Client: My target is a STAS/SEC14 domain-containing protein from Nesterenkonia. Its site mixes exposed hydrophobic side chains with lysines and carboxylates, so a binder must cover the grease without stranding the charges.

The target sequence is MIEILQSPDHVVAIRVSGEVDKQEWENVTAAVGEALEEHEQVSMYINLADLDSMTAGAVLEDTKFSLKNLGNLDQFARIAVVATADWVEKATTAGEKLLPGAETKVFSPSEDEAALAWATGS

The starting 68-residue minibinder is HISREAIFYYGKEAFPRALTPRRLRRLREAESKSPEERERVIDEIAREILREFLAEVRRMEAAEAAAQ

Consultant: All structures and binding outcomes here are computed, with no experiment behind them. Every mutation is in the binder, and each variant is built on and compared with the incumbent, the best design so far.

Client: What is expected from F8->I, L27->M and R38->F?

Consultant: Binding is likely impaired. I8 still meets target W87 and adds K90, while M27 keeps target L67. F38 rests against target K68 but loses arginine's hydrogen bond to its backbone, and binder E39 loses its salt bridge to target K64. Those polar losses may contribute.

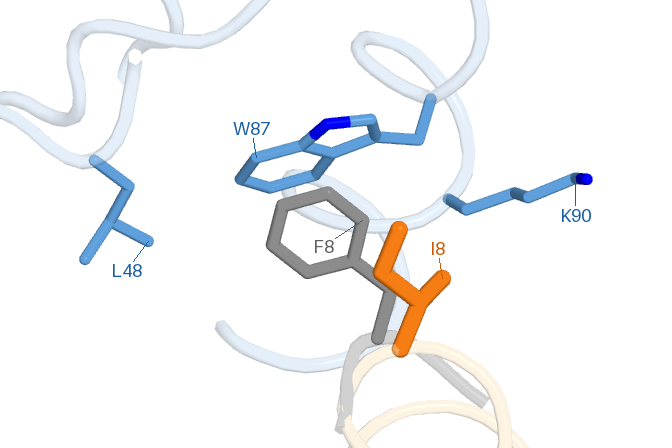
F8->I near target L48, W87 and K90, with the old side chain gray, the new one orange and target residues blue. The close-ups each come from a single predicted structure, whose polar contacts are dashed; a bond that most other predictions lack is treated as absent in the text.

Client: What do I2->D, F15->D and L27->Y do to the complex?

Consultant: They are predicted to weaken it greatly, leaving no reliable pose. In the incumbent, I2 covers target A56 and V59, F15 covers target T63, S66 and L67, and L27 also meets that leucine. Carboxylates probably suit these largely nonpolar patches poorly.

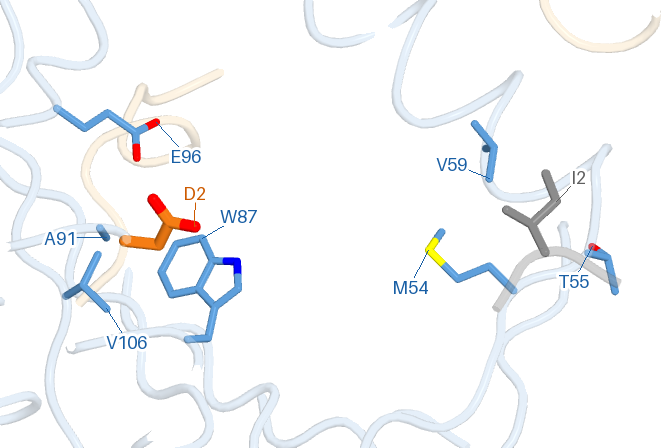
I2->D, overlaid on the incumbent's pose, with target residues including M54, T55 and V59.

Client: How do I42->V and D43->N change binding?

Consultant: They leave predicted binding about as is, and the incumbent stays. V42 retains isoleucine's contacts with target K64, L67 and K68. Target K64 loses its salt bridges to binder positions 43 and 39, and binder R38 loses its hydrogen bond, suggesting these polar links are fairly dispensable.

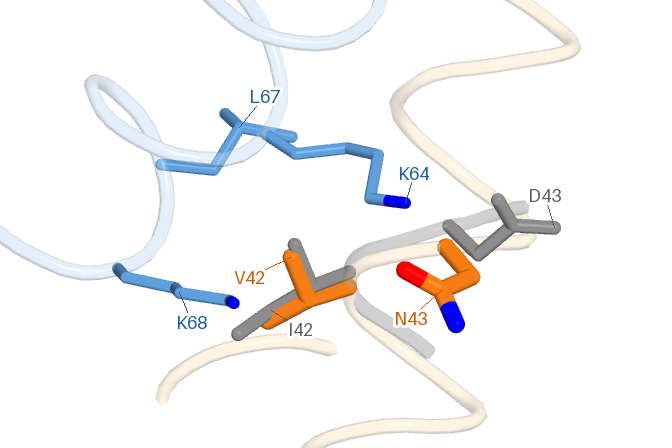
I42->V and D43->N beside target K64, L67 and K68.

Client: Do I2->V, F15->H and E31->R improve recognition?

Consultant: No, predicted recognition worsens sharply, with no dependable placement. Binder E31 has no stable contact to lose, so suspicion falls on the smaller valine beside target A56 and V59, or the more polar histidine beside target L67.

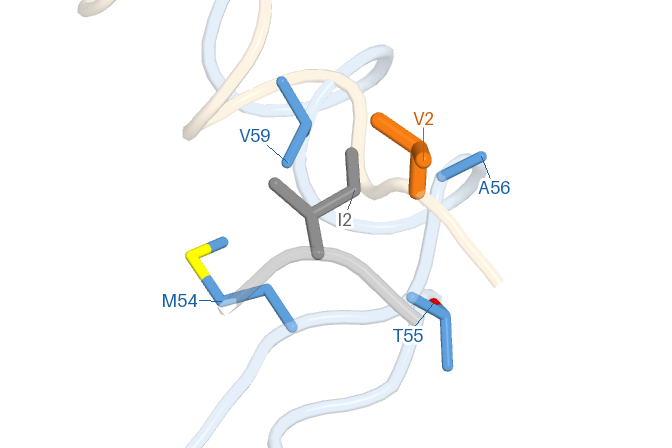
I2->V, overlaid on the incumbent's pose, with target M54, T55, A56 and V59.

Client: Are S3->R, Y10->S and F15->R beneficial, detrimental or neutral?

Consultant: Strongly detrimental in the prediction, which finds no convincing pose. Binder S3 only grazes the target, but Y10 lies against target V59 and hydrogen-bonds to T63. Serine probably cannot reach as far, and R15 puts a charge where the binder had a nonpolar ring.

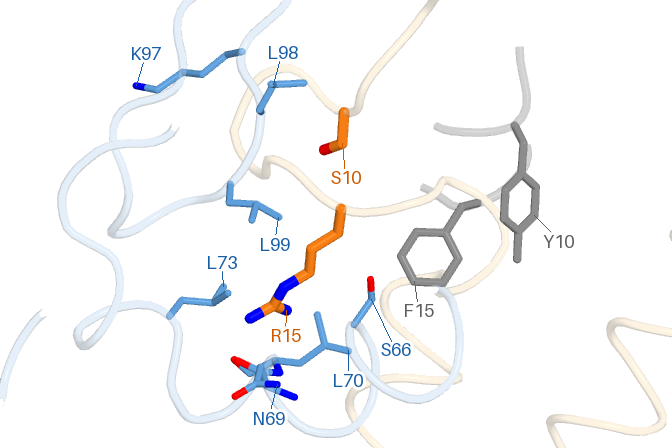
F15->R and Y10->S, overlaid on the incumbent's pose, with target residues including S66, L70 and L98.

Client: What is the outlook for F8->R, L24->M and E31->H?

Consultant: Expected binding is impaired. R8 trades the ring's contact with target W87 for a salt bridge and hydrogen bond to D86. M24 settles against target L70, and binder position 31 stays unengaged. The new contacts apparently fail to repay the lost aromatic packing.

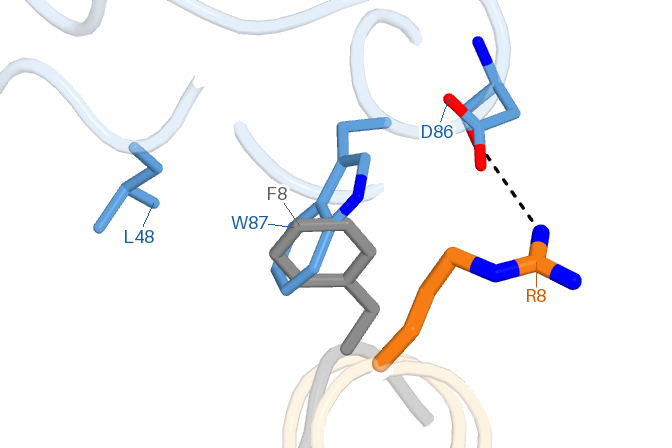
F8->R with target L48, D86 and W87.

Client: What happens to the complex with F8->L, I45->V and M60->L?

Consultant: It is modelled as much weaker, without a trustworthy pose. The binder loses its ring against target W87 and shortens a side chain against target L67, while its M60 has no lasting contact. Reduced packing could be responsible, though no mutation is isolated.

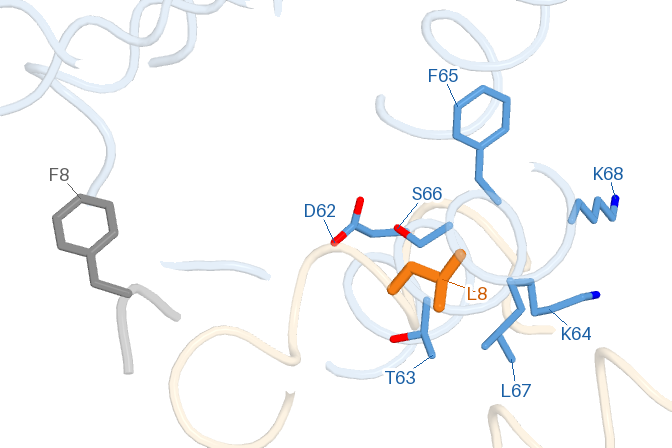
F8->L, overlaid on the incumbent's pose, with target residues D62 through K68.

Client: How do H1->Q and R17->N affect binding?

Consultant: They boost predicted binding, and this becomes the incumbent. Binder H1 hydrogen-bonds to target E19, whereas the glutamine amide bonds to target S53. Binder position 17 has no steady partner either way. Elsewhere, binder E5 gains target W87, and binder K12 gains target K90 and T93, so the first helix may sit better.

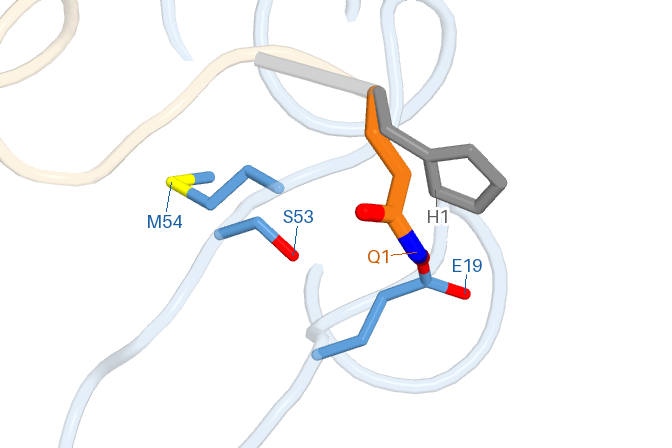
H1->Q with target E19, S53 and M54.

Client: Is recognition better with Q1->H and I7->V?

Consultant: No, it is predicted to be far worse, with no reliable placement. The variant removes the amide bonded to target S53 and trims a side chain lying on target S53 and M54. The starting design accommodates histidine, so the contacts don't explain so large a drop.

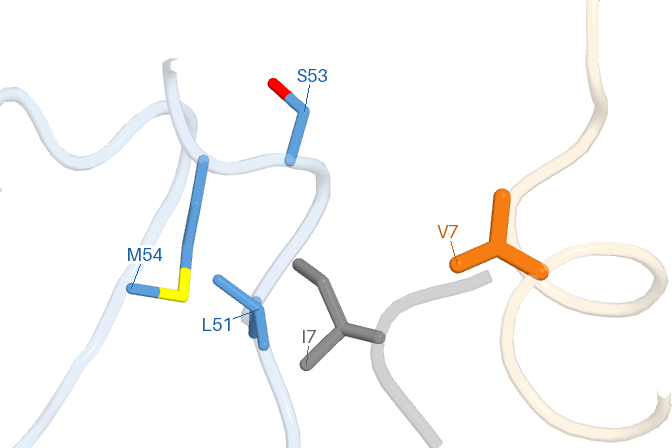
I7->V, overlaid on the incumbent's pose, with target L51, S53 and M54.

Client: How would you label Q1->K with I7->M?

Consultant: Detrimental, as computed. K1 exchanges the hydrogen bond to target S53 for a salt bridge with E19. M7 keeps target M54 but shifts from S53 to V59. Binder F8 also loses target L48, and binder K12 loses target K90 and T93, suggesting a less snug first helix.

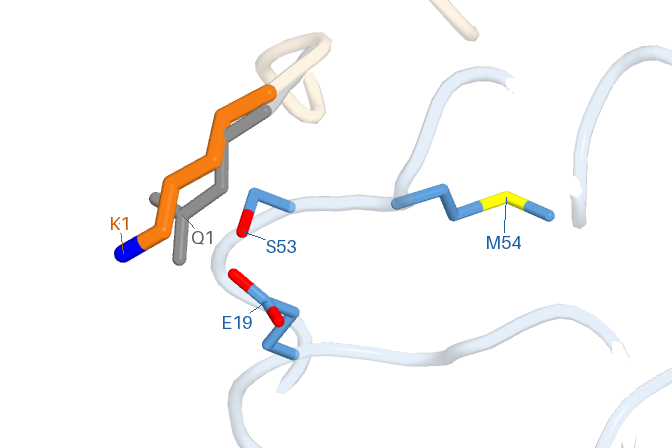
Q1->K with target E19, S53 and M54.

Client: What should I expect of Q1->N, E13->H and A46->Y?

Consultant: Severely impaired binding is predicted, and the pose is uncertain. Binder A46 sits against target T63 and K64, where tyrosine may not fit. N1 also shortens the amide's reach toward target S53, while binder E13 has no regular contact to lose.

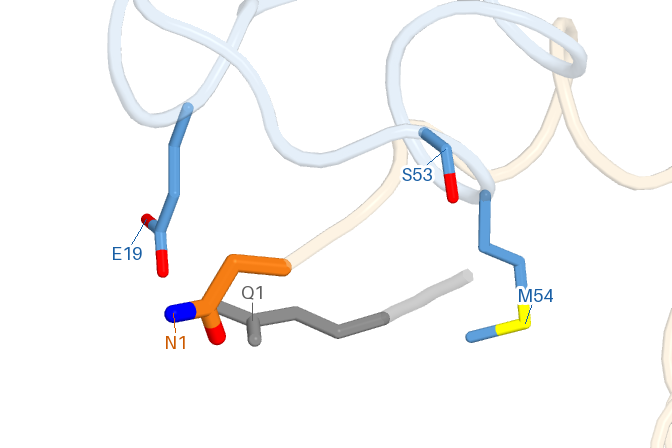
Q1->N with target E19, S53 and M54.

Client: What do G11->L and K12->F do to the complex's strength?

Consultant: They strengthen it in the prediction, and both carry forward. Binder K12 meets target K90, T93 and A94, with a backbone hydrogen bond to K97. F12 instead nestles among target A83, W87, K90, A91 and A94, whose ring, methyl groups and lysine stem plausibly suit phenylalanine. L11 only brushes the target, as glycine does, but may steady the helix, so the credit cannot be divided.

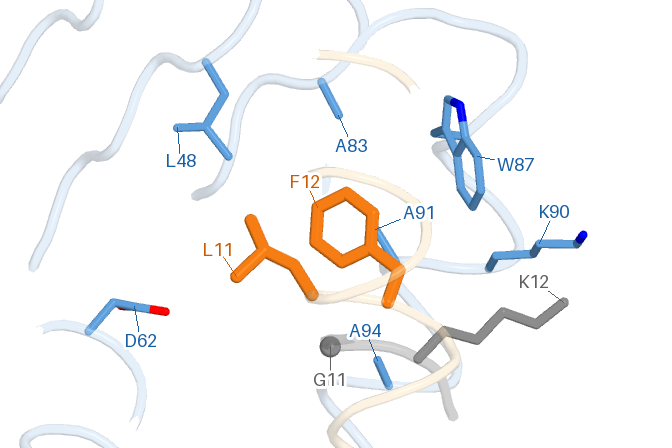
K12->F and G11->L with target residues including L48, W87, A91 and A94.

Client: How does binding respond to Q1->K and F15->D?

Consultant: Computed binding erodes badly. Binder Q1, now hydrogen-bonded to target E19 and S53, gives way to a lysine salt-bridged to E19. D15 abandons the ring's contacts with target T63, S66, L67 and L98. Binder P16 and N17 also lose target L98 and K97, respectively. Uncovering that hydrophobic patch is probably costly.

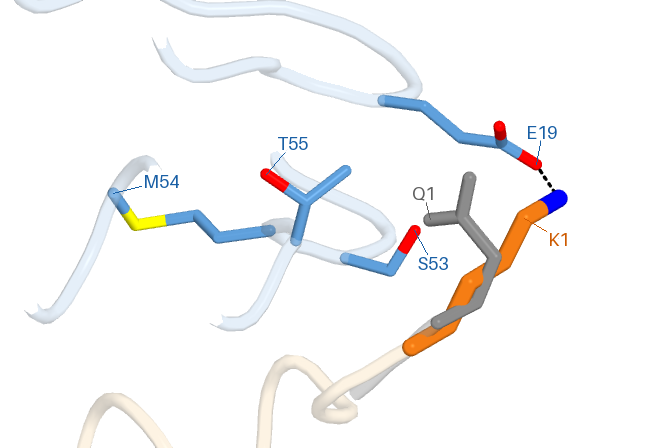
Q1->K with target E19, S53, M54 and T55.

Client: Do I7->V and R51->E confer better recognition?

Consultant: No, predicted recognition is essentially unaffected, so neither is kept. V7 holds target L51 and M54 while releasing S53, and binder position 51 stays out of steady contact. Valine seems sufficient in this background.

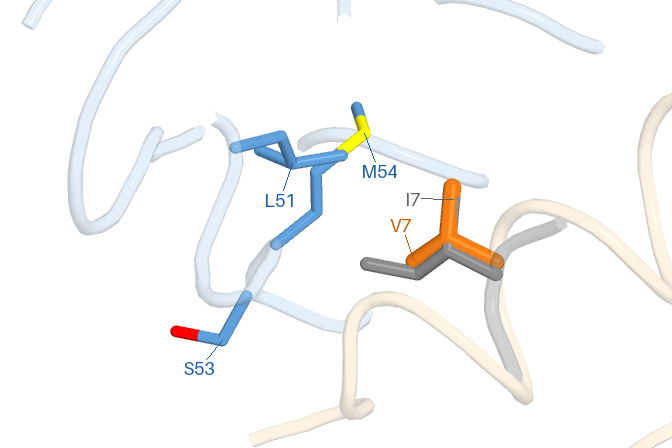
I7->V with target L51, S53 and M54.

Client: Which label fits K33->L with R51->E?

Consultant: Neutral, by prediction, and the incumbent stands. Neither binder position engages the target consistently before or after, which fits the result.

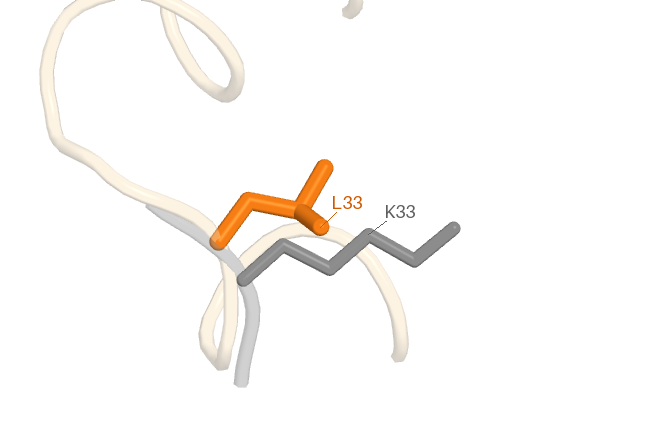
K33->L, with no target residue near enough to draw.

Client: What is the expected result of I7->V, K33->L and V57->L?

Consultant: Predicted binding improves, and all three are kept. V7 again retains target L51 and M54 and releases S53, while binder positions 33 and 57 have no stable contacts before or after. V57->L is the mutation absent from the neutral variants, but it is never tested alone, and the contacts don't explain the gain.

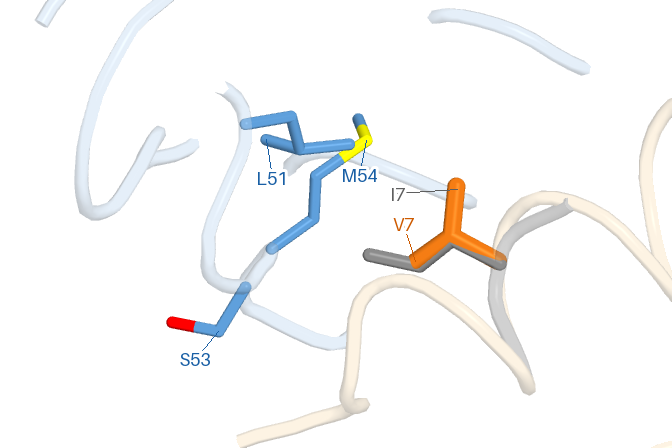
I7->V beside target L51, S53 and M54.

Client: Which design is best overall?

Consultant: That one, with a confidently modelled interface and far better predicted binding than the start. It carries H1->Q, I7->V, G11->L, K12->F, R17->N, K33->L and V57->L.

Its sequence is QISREAVFYYLFEAFPNALTPRRLRRLREAESLSPEERERVIDEIAREILREFLAELRRMEAAEAAAQ

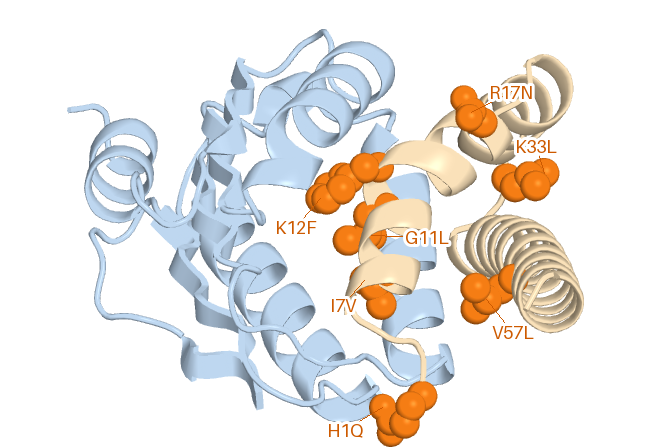
The final complex, with the target pale blue, the binder pale orange and side chains that differ from the start as orange spheres.

Client: So what does this target want from a binder?

Consultant: The predictions favor an aromatic face on the binder's first helix: F8 against target L48, T84 and W87, F12 against target W87, A91 and A94, and F15 against target T63, S66, L67 and L98. Binder Y10 adds a hydrogen bond to target T63.

Near the binder's N-terminus, they favor glutamine at position 1, bonding to target E19 and S53, and branched hydrophobic residues at 2 and 7. The backbones of binder I2 and R4 pair with target M54 and D52. On the third helix, binder I42, I45, A46 and L50 cover the target helix from V59 to K68. Valine is tolerated at binder position 42, and the nearby salt bridges appear negotiable.

The predictions argue against polar or charged replacements for binder F15, removing the ring at 8, lysine at 1 and bulk at 46. Those warnings are inferred from combined mutations, but they suggest keeping hydrophobic coverage even when a new salt bridge is on offer.